Interviewer: What is the target?

Designer: An MPN domain-containing protein from Weissella, possibly just one domain of it. The binder is a 77-residue minibinder.

Interviewer: The target sequence is MTRTEHLIEEYQKQLGYYPQEECWIIFLNSQMNVLGRQLIARGDLTHVTVHPRDVFRGAVAINAYCFIILHNHPSGNKTPSMADLRVARQLMVCGEIMQIHLCDFWILTAHDHYSFHEQGILKKQ

The starting binder is MSERQREILKRLKRALIEAVRRGDEEFAFFLADLMAQLFSDSGEPGLPDLFTEEEIESLRERFGDDEDIIDFLFRRR

Where is the site?

Designer: Mostly on two helical stretches of the target, one carrying P52, R53, F56, R57 and V60, the other R86, Q90, V93, C94, I97 and M98. Loop residues N63, A64 and Q99 lie alongside. The binder meets this surface with its first two helices. All structures and binding effects here come from computation, not measurement.

Interviewer: What happens with F27Y and L38F?

Designer: The variant comes out far behind the start in the prediction. In the starting binder's second helix, F27 rests on target V93 and I97, and L38 on target R57. The added hydroxyl or the bulkier ring may fit poorly, but the variant has no reliable placement, so neither can be singled out.

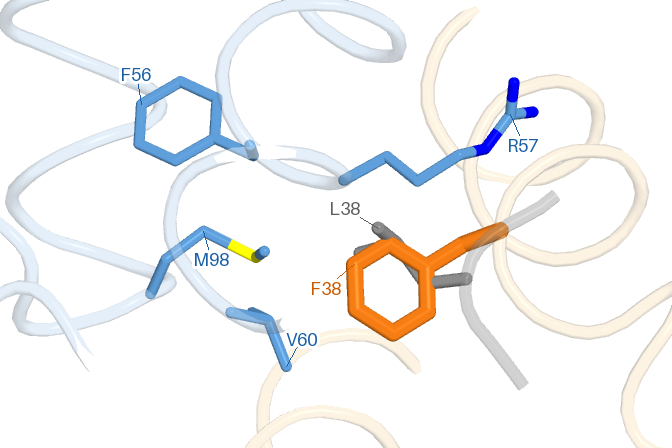
L38F beside target F56, R57, V60 and M98, with the old side chain gray, the new one orange and target residues blue. In every panel, a dashed line is a polar contact in that particular model; the description keeps to bonds found in a majority of the models.

Interviewer: And A15G, F27L and D49A?

Designer: They are expected to reduce affinity. Binder A15, in the first helix, loses its contact with target I97, and L27 keeps neither of the ring's contacts. Binder L31 reaches I97 instead, while binder R4 loses a hydrogen bond to the target's Q99 backbone. Loop position 49 has no steady contact either way. Glycine could also loosen the helix, though its share is unknown.

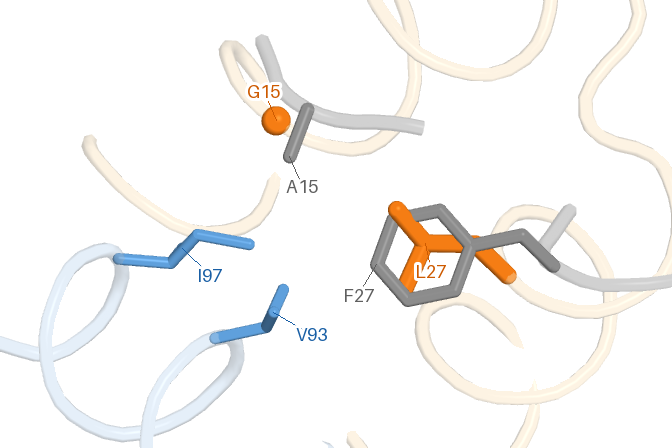
F27L and A15G with target V93 and I97.

Interviewer: What about F30L alone?

Designer: It comes out ahead in the prediction and becomes the running best. F30, in the second helix, lies against target P52 and C94. Leucine keeps P52 and touches Q90 in place of C94, while binder L34 gains target F56. A smaller, still hydrophobic side chain may let this helix settle more comfortably.

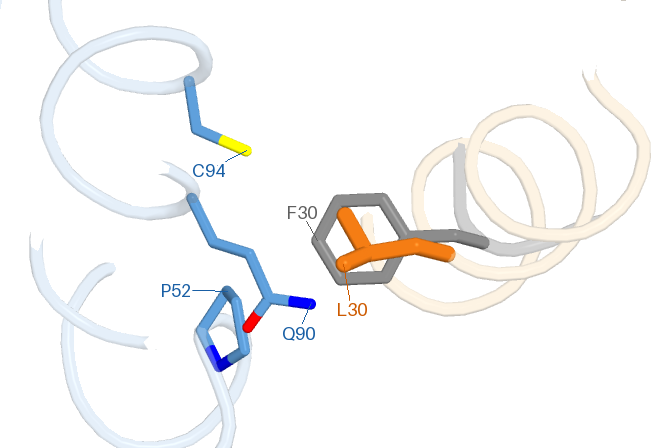
F30L with target P52, Q90 and C94.

Interviewer: How do R4N, L12W and E26S fare?

Designer: They are expected to reduce affinity sharply, and no dependable pose emerges. In the running best, binder R4 hydrogen-bonds to target N63 and the backbone of A64 and Q99, L12 nestles against target I97 and M98, and E26 forms a salt bridge with target R86. Asparagine has less reach, tryptophan needs more room and serine lacks the charge. Any of these could matter.

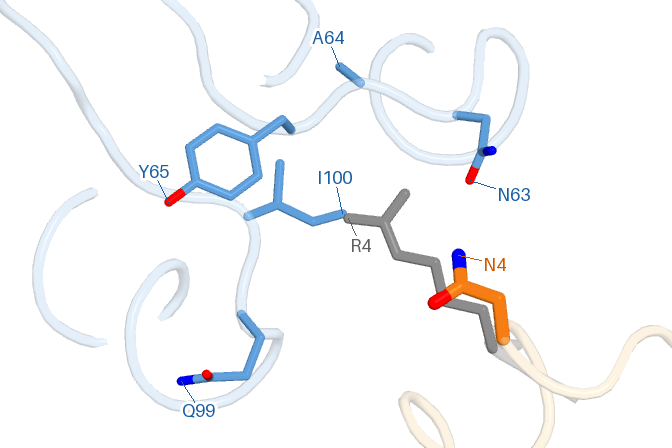
R4N, with the variant laid onto the earlier design's pose, near target N63, A64, Y65, Q99 and I100.

Interviewer: What do Q37H and R60E do?

Designer: The pair is expected to enhance affinity, and both edits carry forward. Binder Q37, in the second helix, leans on target R53 and hydrogen-bonds to R57. Histidine keeps the R53 contact without that bond, and binder L30 gains target C94. Binder position 60, in the third helix, stays off the interface. A flat ring can lie well against arginine, and extra negative charge may suit this arginine-rich site, but the effects aren't separated.

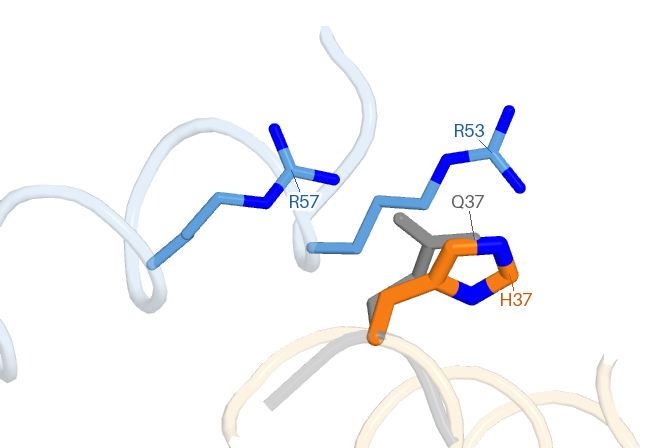
Q37H with target R53 and R57.

Interviewer: And L30V with L34W?

Designer: That variant falls far behind the running best in the prediction. Valine at binder position 30 keeps target P52 but loses Q90 and C94. Tryptophan at 34 retains leucine's contacts with target P52, R53, F56 and C94 and adds M98. The binder shifts, gaining contacts with target R86, Q90 and I97, while its R4 and Q5 let go of target N63, A64 and V60. The large ring may wedge the binder out of position, though the shortened residue 30 could contribute.

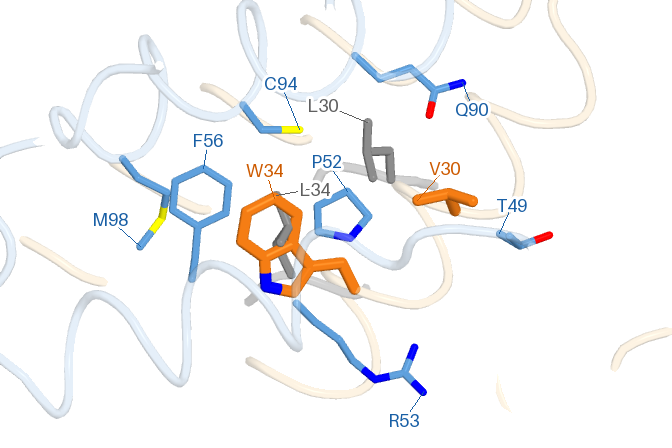
L34W and L30V among target P52, R53, F56, Q90, C94 and M98.

Interviewer: What about L34V, L38V and E44D?

Designer: These come out ahead in the prediction, and all three join the running best. Binder V34 keeps target P52, gives up R53, F56 and C94, and picks up M98. V38 holds target F56, R57 and V60 but releases M98. Binder L12 gains target I97, and loop position 44 makes no steady contact before or after. Smaller hydrophobic residues may seat the helices better, although no single edit can take the credit.

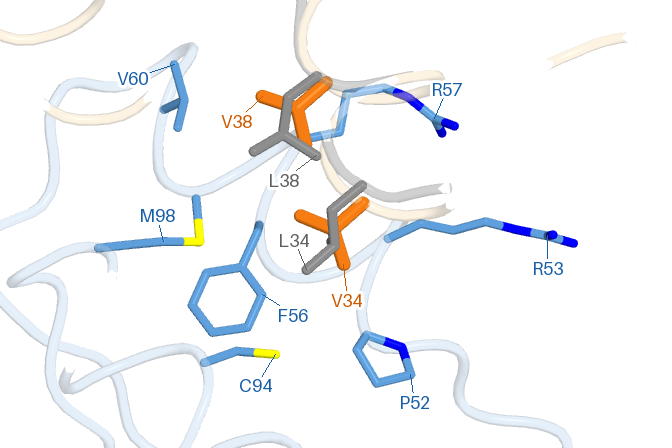
L34V and L38V with target P52, R53, F56, R57, V60, C94 and M98.

Interviewer: How does P45L do?

Designer: It is expected to reduce affinity. Neither residue at this binder loop position holds onto the target, and the only new contact is binder D33 resting against target R53. The contacts don't explain the loss, but proline's rigidity may help shape the loop.

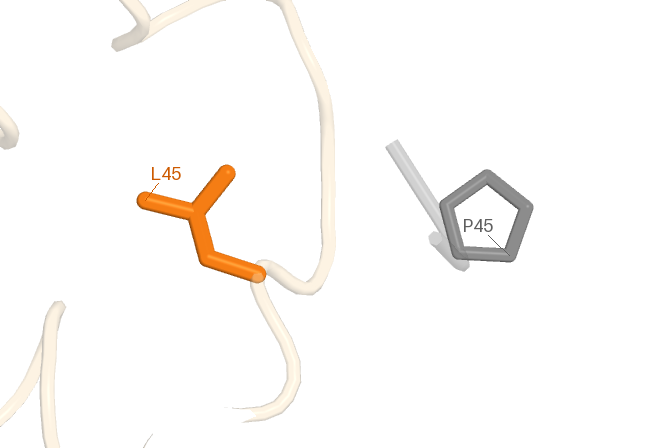
P45L, with the old binder laid onto the new pose and no target residue close enough to draw.

Interviewer: And D65G?

Designer: It comes out behind in the prediction. Binder position 65 is also in a loop, without steady target contact in either form. Added flexibility or lost negative charge could be responsible, but the contacts offer no explanation.

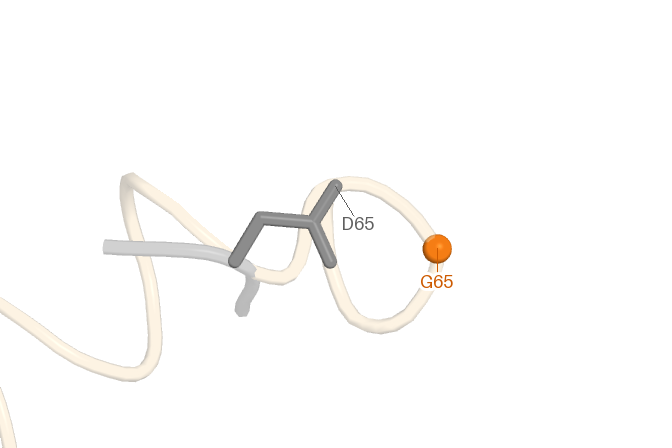
D65G, with the old binder laid onto the new pose and no target residue near enough to show.

Interviewer: What does F27M do?

Designer: Predicted affinity is about unchanged, so the running best keeps F27. Methionine still touches target V93 but loses I97, which binder L31 picks up. That neighbor may compensate, suggesting the ring is replaceable.

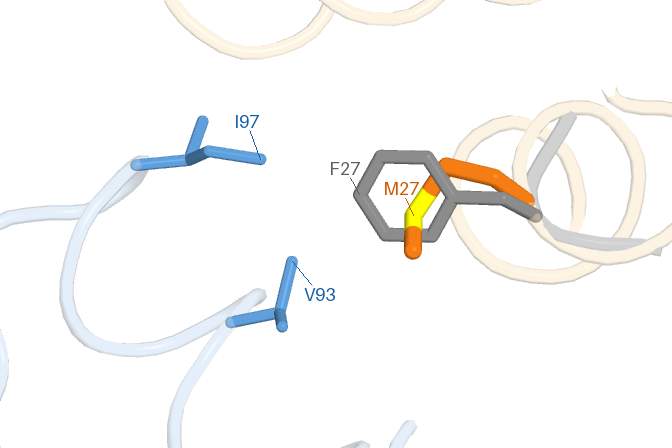
F27M with target V93 and I97.

Interviewer: What about K10R, F27L and R62V?

Designer: Together they are expected to reduce affinity. Binder L27 only grazes target V93, and L31 again takes over I97. Positions 10 and 62, in the binder's first and third helices, make no steady target contact before or after. Valine is less suited to a helix than arginine, so the cost may lie within the binder.

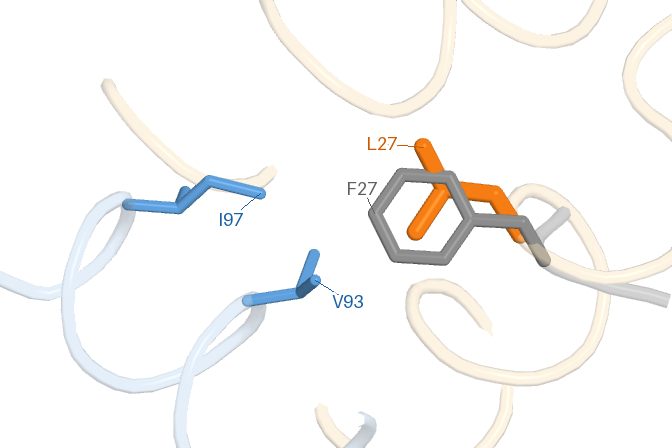
F27L beside target V93 and I97.

Interviewer: And L30Y, V34F and H37F?

Designer: The prediction puts them far behind. Binder Y30 touches only target C94, losing P52 and Q90. F34 trades target P52 for R53 and F56 while keeping M98. F37 retains histidine's R53 contact and the backbone hydrogen bond to R57 present in the running best, and also lies against R57. Binder Q5 gains a hydrogen bond to the target's V60 backbone, but binder F27 loses target I97. Three large rings on one helix face probably crowd the interface.

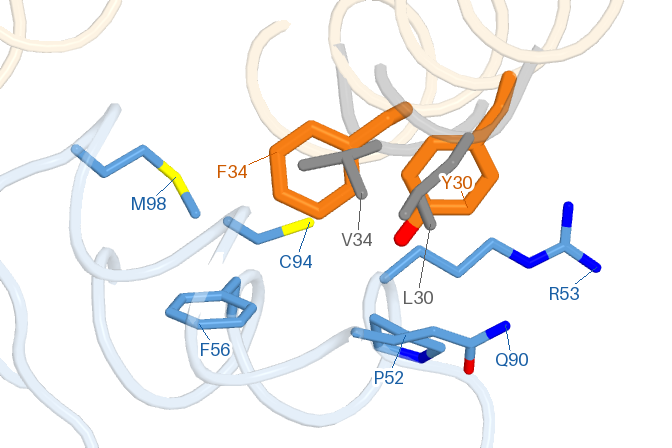
V34F and L30Y among target P52, R53, F56, Q90, C94 and M98.

Interviewer: How do S2T, E25K and R62V fare?

Designer: They come out behind in the prediction. None of these binder positions, in the opening loop and the second and third helices, has steady target contact with either residue. The contacts leave the result unexplained. R62V is common to this variant and an earlier one that falls behind, but never appears alone.

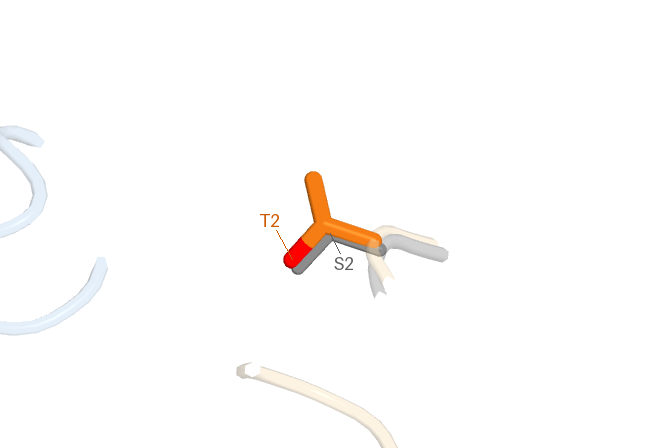
S2T, with no target residue close enough to draw.

Interviewer: What about E18S?

Designer: It comes out about level in the prediction and isn't carried forward. Neither glutamate nor serine at this spot in the binder's first helix engages the target, so that charge appears dispensable.

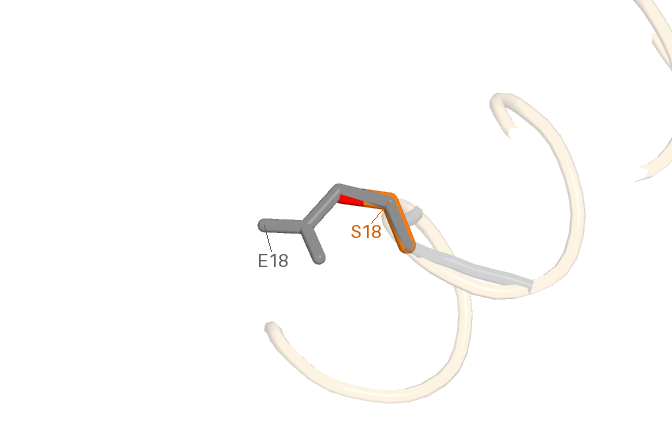
E18S, with no target residue near enough to show.

Interviewer: And F27L with D71A?

Designer: Affinity is expected to stay about the same, and the running best stands. Binder L27 just brushes target V93, L31 covers I97, and R4 gains a hydrogen bond to the target's N63 backbone. Position 71, in the binder's fourth helix, stays off the interface. Leucine at 27 therefore seems tolerable, unless D71A offsets a cost.

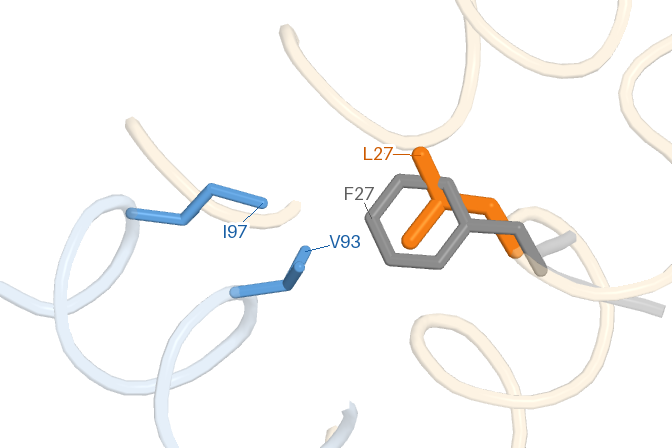
F27L near target V93 and I97.

Interviewer: What happens with R11L and L31I?

Designer: They are expected to reduce affinity. Binder R11, in the first helix, lies along target I97 and Q99 and hydrogen-bonds to the I97 backbone. Leucine cannot make that bond and hardly reaches I97. Binder L31 only skims target C94 and I97, and isoleucine skims just I97. Losing arginine's reach and polar tip is the likelier cause, though it isn't isolated.

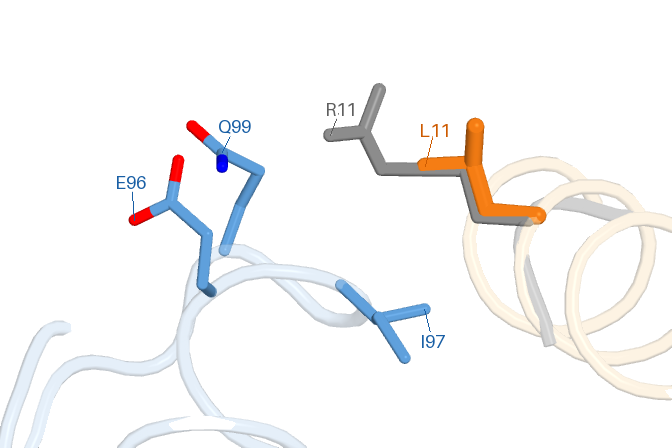
R11L with target E96, I97 and Q99.

Interviewer: How about F27L with M35F?

Designer: This pair comes out far behind in the prediction. As before, binder L27 scarcely meets target V93 and L31 gains I97, but now binder L12 loses I97. Position 35, in the second helix, has no steady target contact with either residue. Since F27L can be tolerated, I suspect the new ring disturbs packing between the binder's helices.

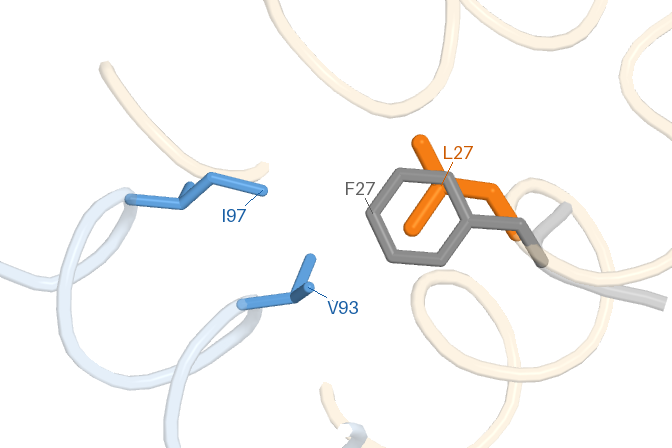
F27L next to target V93 and I97.

Interviewer: And F27L with L59V?

Designer: Those are expected to reduce affinity. Binder L27 again makes only a glancing contact with target V93, with L31 on I97. Position 59, in the binder's third helix, stays off the target. Valine might weaken that helix or its packing, but the contacts don't settle it.

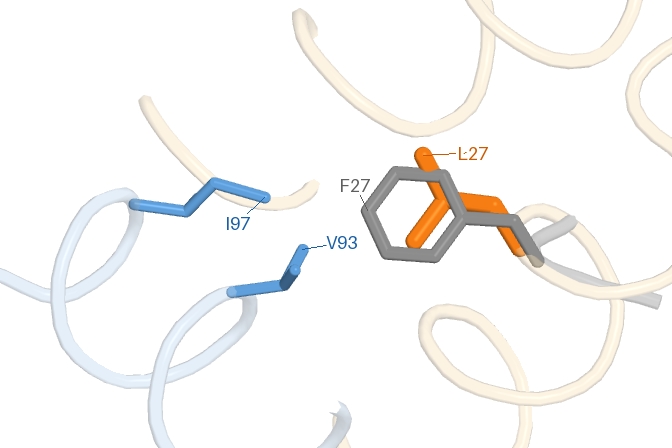
F27L alongside target V93 and I97.

Interviewer: Which design is best overall?

Designer: The one carrying F30L, L34V, Q37H, L38V, E44D and R60E. It comes out far ahead of the start in the prediction, with a confidently modelled interface. Its sequence is MSERQREILKRLKRALIEAVRRGDEEFAFLLADVMAHVFSDSGDPGLPDLFTEEEIESLEERFGDDEDIIDFLFRRR

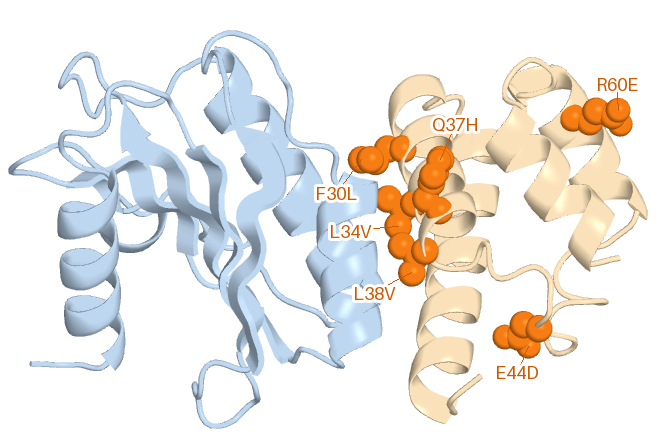
The whole final complex, with the target pale blue, the binder pale orange and side chains that differ from the start as orange spheres.

Interviewer: What does this target want from a binder?

Designer: The predictions favor modest hydrophobic side chains along the binder's second helix: leucine at 30 against target P52, Q90 and C94, valine at 34 against P52 and M98, and valine at 38 against F56, R57 and V60. Binder position 27 covers target V93 and I97 with phenylalanine, though methionine does about as well. From the first helix, binder I8, L12 and A15 cover target I97 and M98.

Around that core, the favored design has long polar side chains and complementary charges. Binder R4 hydrogen-bonds to target N63 and A64, and binder R11 to the I97 backbone. Binder E26 and D33 pair with target R86 and R53, while binder H37 lies against R53. Several of these are never varied alone, so their individual worth is uncertain.

The predictions argue against large aromatic rings at binder positions 30, 34, 35 and 38, although most of that evidence comes from combined edits. They also favor keeping binder P45 and D65, which matter despite making no steady contact with the target.